The target was thioredoxin.

Target sequence: MVTLYTTPTCGTCKVAERRLDDAGIDFEKVDLTLNPVILEEIRERLGVAPGQKLQLPILGFEGELHTIVALRDIIRTAVG

Starting minibinder: GSSSSDDAIAKALYEEFLKVVDEKGADDMMRDIGRDLYKIIKASEGEAKKIHISHMRDVIEQIKS

Predicted complex (target, then binder):
Amino acid sequence: MVTLYTTPTCGTCKVAERRLDDAGIDFEKVDLTLNPVILEEIRERLGVAPGQKLQLPILGFEGELHTIVALRDIIRTAVG
Amino acid sequence: GSSSSDDAIAKALYEEFLKVVDEKGADDMMRDIGRDLYKIIKASEGEAKKIHISHMRDVIEQIKS
Repeated sequence: MVTLYTTPTCGTCKVAERRLDDAGIDFEKVDLTLNPVILEEIRERLGVAPGQKLQLPILGFEGELHTIVALRDIIRTAVG
Repeated sequence: GSSSSDDAIAKALYEEFLKVVDEKGADDMMRDIGRDLYKIIKASEGEAKKIHISHMRDVIEQIKS
């Protein structure tokens, strides 16, 4: 299961979503503007200090959090 | 802001993106992501265009890190 953590204004998130869709990957999309507790959990796990920008998207895969640079590796693994 | 000035900024950032992808050995999907994000920037206007430009800067920094 892949989770895509997004906001509505994130263009990079839209590109990542399209790539997941094109690959036929089952994924859950989580809007962080609607999920402030999840946002704070992600910031804590990634060590992002208060006031520091959280760069999006973040991908949840196999219990870990990843940035956009891991997208191809995640897709390859999820496709099997 | 001027749409012409933002287009020049976007073009310079995309050129930097491609250079950084090559220098860091980023994968072919990252090249595709940059191309698609550049298309979104070009199709955008006003504040949305500036927001998408900032996202390309962010991806460049993520590749470098």

All structures and binding effects described here were computed, not measured.

The first mutant, histidine 55 to asparagine in the binder's third helix, was predicted to gain a great deal of affinity. His55 had rested against target Cys10 and hydrogen-bonded to the backbone of target Gly11. Asn55 kept that bond without the Cys10 contact, so a smaller polar group may fit this spot more comfortably. This mutant became the baseline.

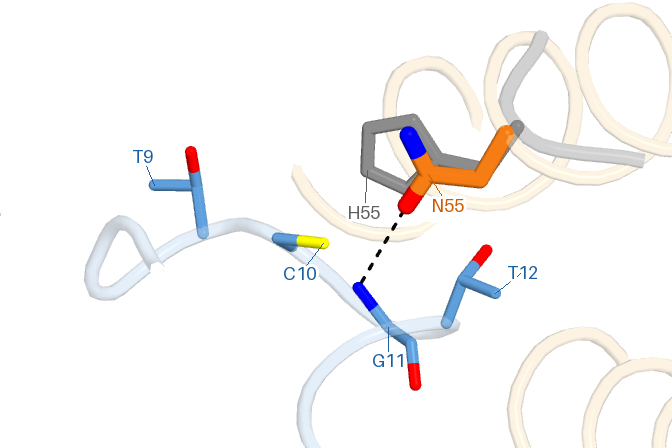
Histidine 55 to asparagine, with the old side chain in gray, the new one in orange, and target Thr9, Cys10, Gly11 and Thr12 in blue. Here and below, any dashes link polar atoms that lie close in one sampled model; some don't hold up in repeat predictions, and the text doesn't count them.

Predicted binding deteriorated sharply after changing glycine 25 to threonine, and the baseline stood. This loop glycine had no lasting target contact, and threonine only grazed target Arg72. Contacts shifted elsewhere, with binder Met30 losing target Ile68 and Val69. The loop may need glycine's flexibility to position the second helix.

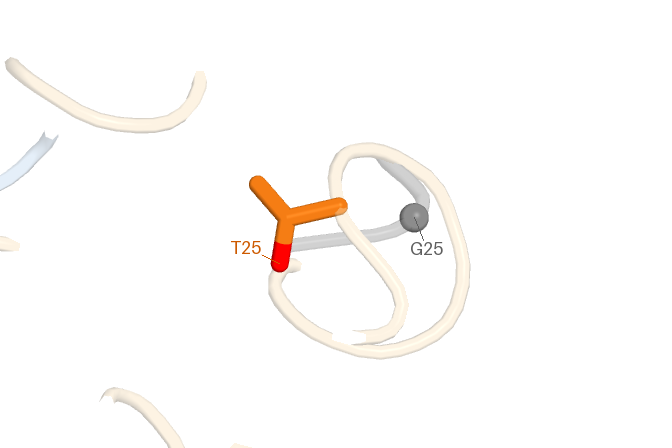
Glycine 25 to threonine, with no target residue near enough to show.

Relative to the baseline, aspartate 27 to lysine made for a far poorer predicted binder and was dropped. Asp27, in the same loop, had formed a salt bridge with target Arg72. The mutant could not be placed reliably on the target, though repulsion between positive charges is a plausible cause.

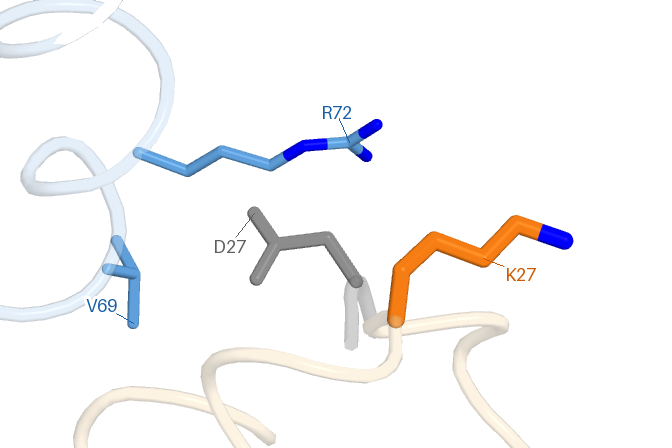
Aspartate 27 to lysine, beside target Val69 and Arg72.

The computed verdict on isoleucine 33 to tyrosine was strongly destabilizing for binding, so isoleucine stayed. From the second helix, it had nestled against target Val15 and Ile68. No trustworthy bound structure emerged for tyrosine, whose ring may be too large for this hydrophobic patch.

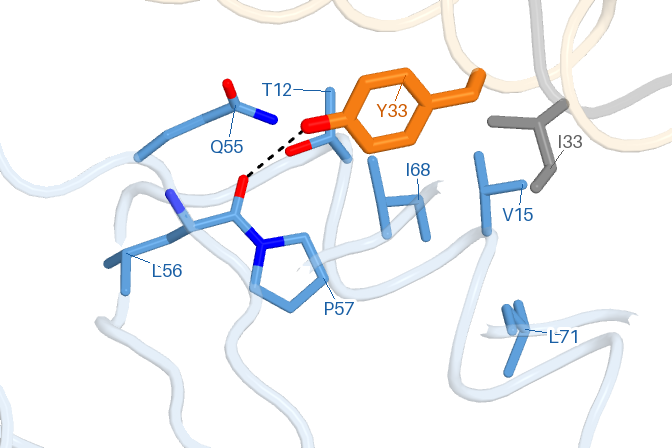
Isoleucine 33 to tyrosine, among target residues including Thr12, Val15, Ile68 and Leu71.

Following the change of histidine 52 to tyrosine, the binder was predicted to bind more strongly. His52, in the third helix, had only brushed target Thr9, Gly11 and Lys14, whereas Tyr52 settled against Gly11 and Lys14. The larger ring probably covered the exposed backbone and the lysine's carbon chain better. Tyr52 joined Asn55 in the baseline.

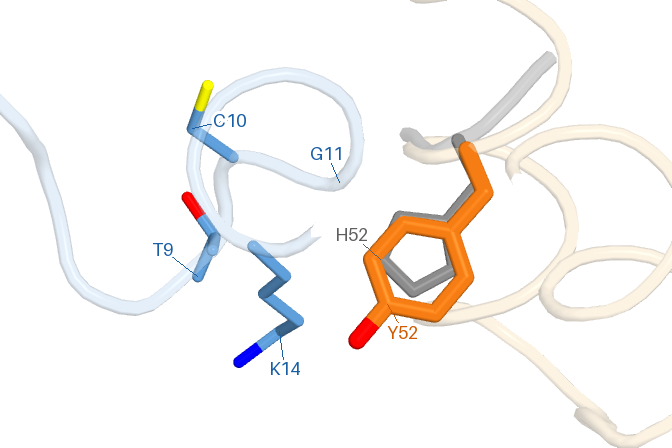
Histidine 52 to tyrosine, beside target Thr9, Cys10, Gly11 and Lys14.

The aspartate 32 to glutamate mutant was expected to roughly keep the new baseline's affinity. Both acids reached from the second helix to lie against target Arg19 and form a salt bridge, suggesting that the extra length mattered little. The change was not kept.

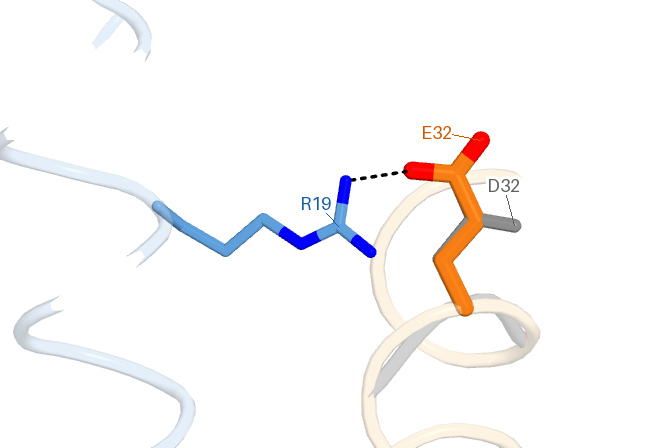
Aspartate 32 to glutamate, beside target Arg19.

Modelled binding deteriorated greatly after aspartate 27 to phenylalanine, which was discarded. The ring still touched target Arg72 and removed a negative charge near target Asp73, but it could not form the salt bridge. Binder Asp28 also lost its bridge to that arginine, and binder Met30 lost target Ile68. Contact alone apparently could not replace charge pairing.

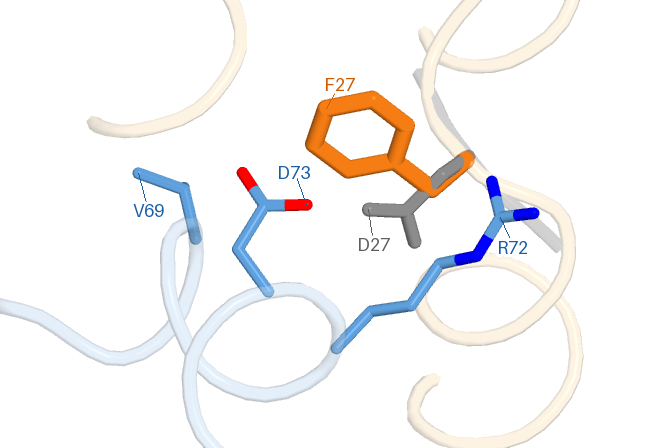
Aspartate 27 to phenylalanine, beside target Val69, Arg72 and Asp73.

Compared with the baseline, methionine 29 to isoleucine gave a much poorer predicted binder and was set aside. Met29, in the second helix, had stretched across target Leu71, Arg72 and Ile75, while isoleucine met Val69 and Arg72. The bridge from binder Asp28 to target Arg72 also disappeared. A shorter, branched side chain probably lacked the necessary reach.

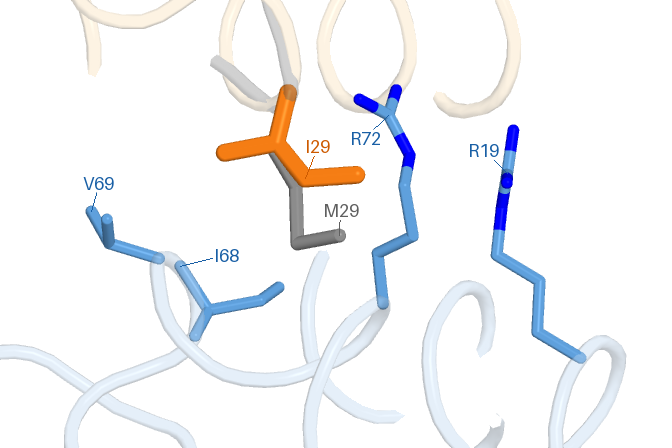
Methionine 29 to isoleucine, with the old binder overlaid on the new pose near target Arg19, Ile68, Val69 and Arg72.

Methionine 29 to tryptophan was computed to be highly destabilizing for binding, so methionine remained. Tryptophan contacted target Arg19, Leu71 and Arg72 but missed Ile75. Binder Asp28 lost its salt bridge, and binder Met30 and Asp32 lost some packing. Together, these two mutants suggest that methionine's slim, flexible shape mattered more than hydrophobic bulk.

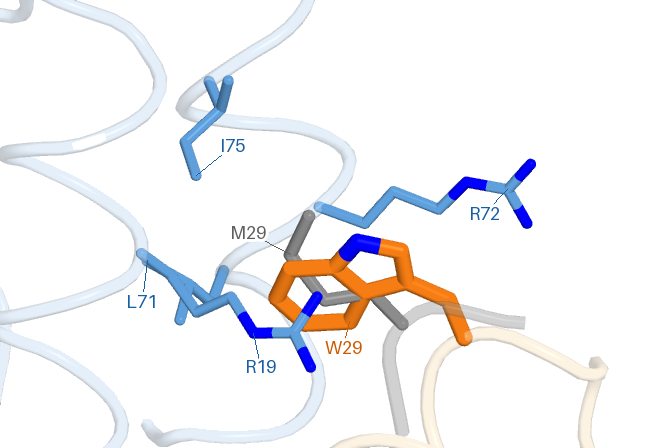
Methionine 29 to tryptophan, beside target Arg19, Leu71, Arg72 and Ile75.

After aspartate 58 to glutamate, the binder was predicted to hold on about as strongly as before. Either acid at this third-helix position paired with target Lys53 and leaned on target Gln55, perhaps because the flexible lysine could accommodate both lengths. The baseline kept aspartate.

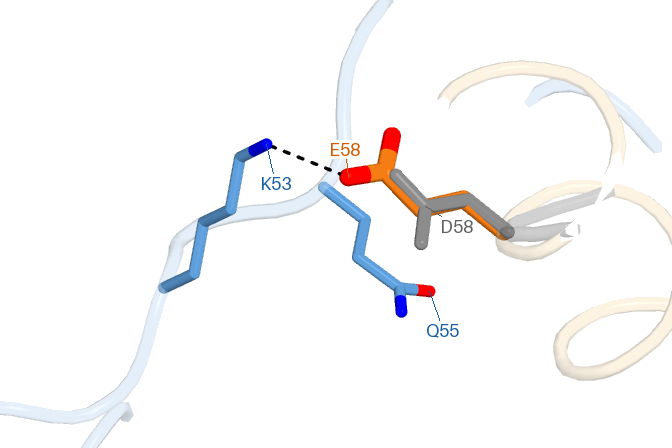
Aspartate 58 to glutamate, beside target Lys53 and Gln55.

The arginine 35 to tyrosine mutant was predicted to retain about the same affinity and was not adopted. Arg35, in the second helix, had put a positive charge near target Arg19. Tyrosine removed that charge but found no consistent partner, which suggests that the repulsion had cost little.

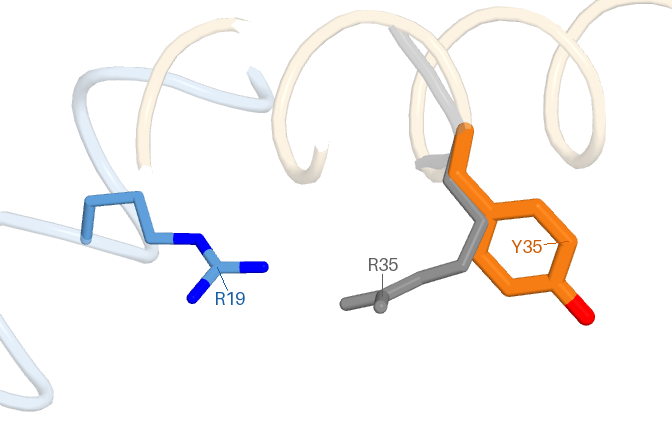
Arginine 35 to tyrosine, beside target Arg19.

Computed binding fell steeply after aspartate 27 to isoleucine, leaving the baseline unchanged. Isoleucine touched target Val69 instead of Arg72, binder Asp28 lost its salt bridge, and binder Met29 lost target Ile75. Lysine, phenylalanine and isoleucine all removed the negative charge at position 27, the likeliest common cause of their results.

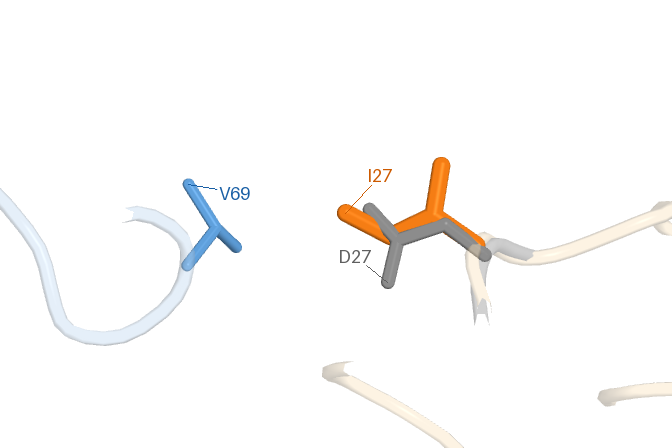
Aspartate 27 to isoleucine, with the old binder overlaid on the new pose near target Val69.

Against the baseline, valine 59 to histidine produced a far weaker predicted binder and was rejected. Val59, in the third helix, had sat against target Thr12, while histidine made no persistent contact. Binder Asp27 and Asp28 both lost their bridges to target Arg72, so the bulkier, more polar ring may have nudged the whole binder.

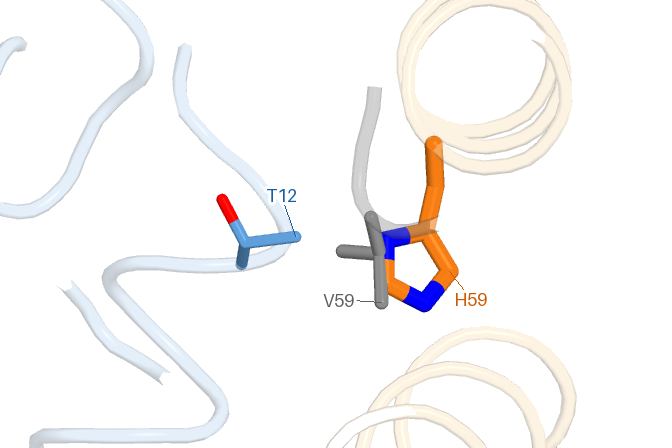
Valine 59 to histidine, beside target Thr12.

For leucine 37 to serine, the prediction was a severe destabilization of binding, and leucine stayed. Leu37, in the second helix, had covered target Gly11, whereas serine only skimmed target Thr12 and Val15. New contacts elsewhere, including a hydrogen bond from binder Ser54 to target Lys53, apparently could not make up for the lost nonpolar surface.

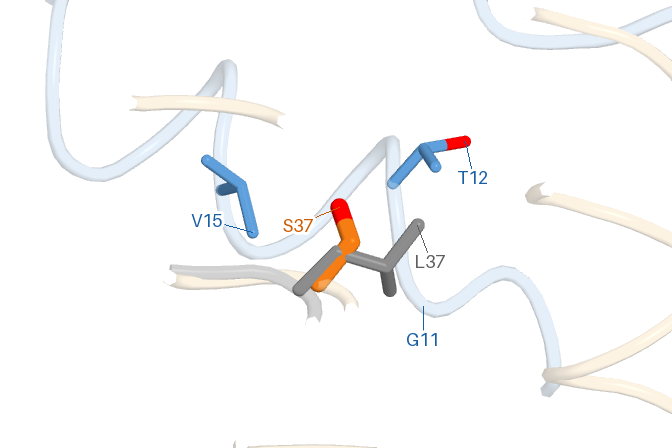
Leucine 37 to serine, beside target Gly11, Thr12 and Val15.

Following tyrosine 52 to aspartate, the binder was expected to bind much more weakly, so tyrosine was retained. Aspartate gave up the ring's close fit with target Gly11 and Lys14 for faint contact with Thr9 and Gly11. It formed no salt bridge with that lysine, suggesting that this site rewarded surface coverage over an opposite charge.

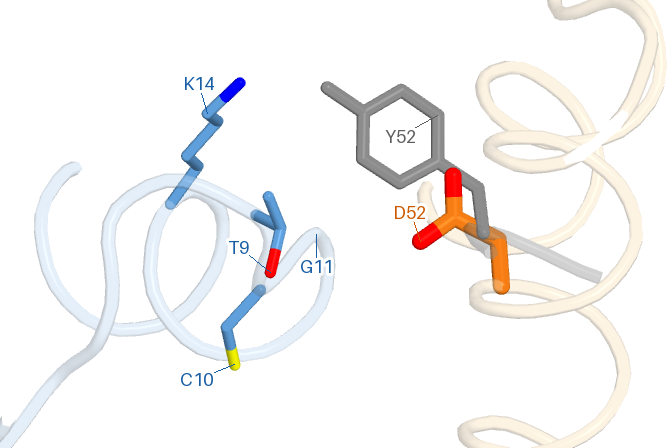
Tyrosine 52 to aspartate, beside target Thr9, Cys10, Gly11 and Lys14.

The isoleucine 33 to asparagine mutant was predicted to lose a great deal of affinity and was dropped. Its placement was too uncertain to read contacts from, but a polar amide would presumably be a poor substitute for isoleucine against target Val15 and Ile68.

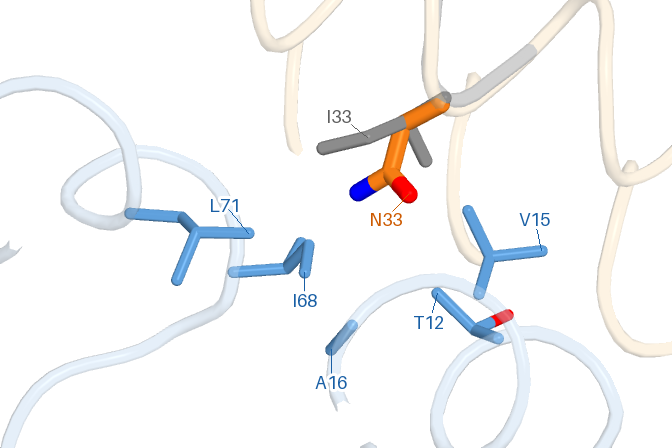
Isoleucine 33 to asparagine, with the mutant overlaid on the earlier pose near target Thr12, Val15, Ala16, Ile68 and Leu71.

Predicted binding remained comparable after isoleucine 51 to serine, which was not carried forward. Ile51, in the third helix, had rested on target Thr9, and serine hydrogen-bonded to that residue's backbone instead. Binder Ser54 also gained a hydrogen bond to target Lys53, so polar contacts may have offset the lost packing.

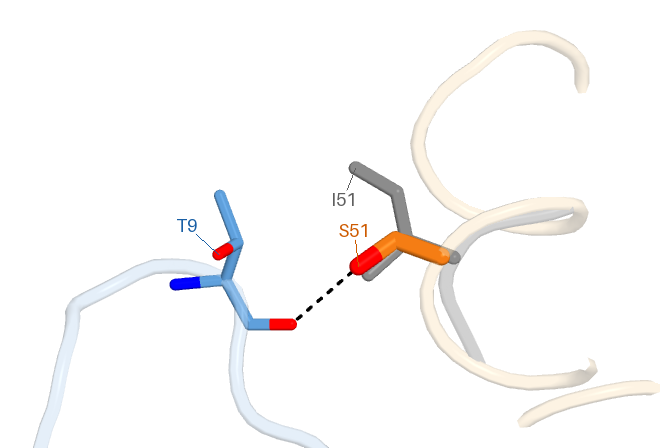
Isoleucine 51 to serine, beside target Thr9.

The best design overall combined histidine 55 to asparagine with histidine 52 to tyrosine. Its interface was modelled with confidence, and it was predicted to bind far better than the starting minibinder.

Final sequence: GSSSSDDAIAKALYEEFLKVVDEKGADDMMRDIGRDLYKIIKASEGEAKKIYISNMRDVIEQIKS

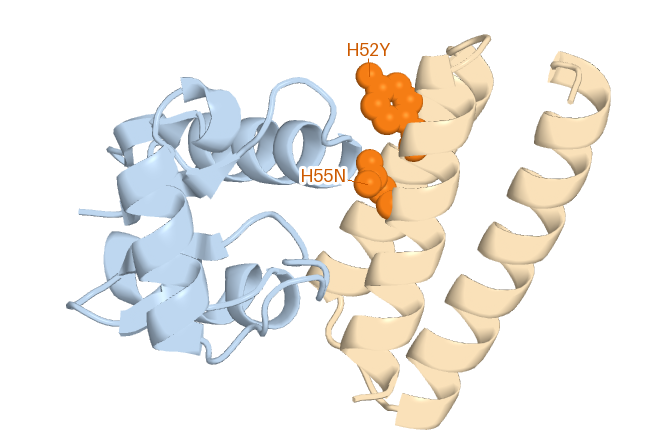
The final complex, with thioredoxin in pale blue, the binder in pale orange, and the changed binder side chains Tyr52 and Asn55 as orange spheres.

Around thioredoxin's Gly11, the predictions favored a compact hydrogen-bonding asparagine at binder position 55, a broad tyrosine ring at 52 and a nonpolar leucine at 37. They also favored well-fitted hydrophobic side chains: binder Ile33 against target Val15 and Ile68, binder Met29 across target Leu71, Arg72 and Ile75, and binder Val59 against target Thr12. Target Arg72 called for an acid at binder position 27, with glycine preferred nearby at 25. Either acid served at binder positions 32 and 58, while 35 and 51 tolerated the changes tried. By these predictions, a binder should avoid losing the charge at 27, stiffening the loop at 25, trading Met29 for a branched or bulky residue, putting rings at 33 or 59, or placing small polar side chains at 33, 37 or 52.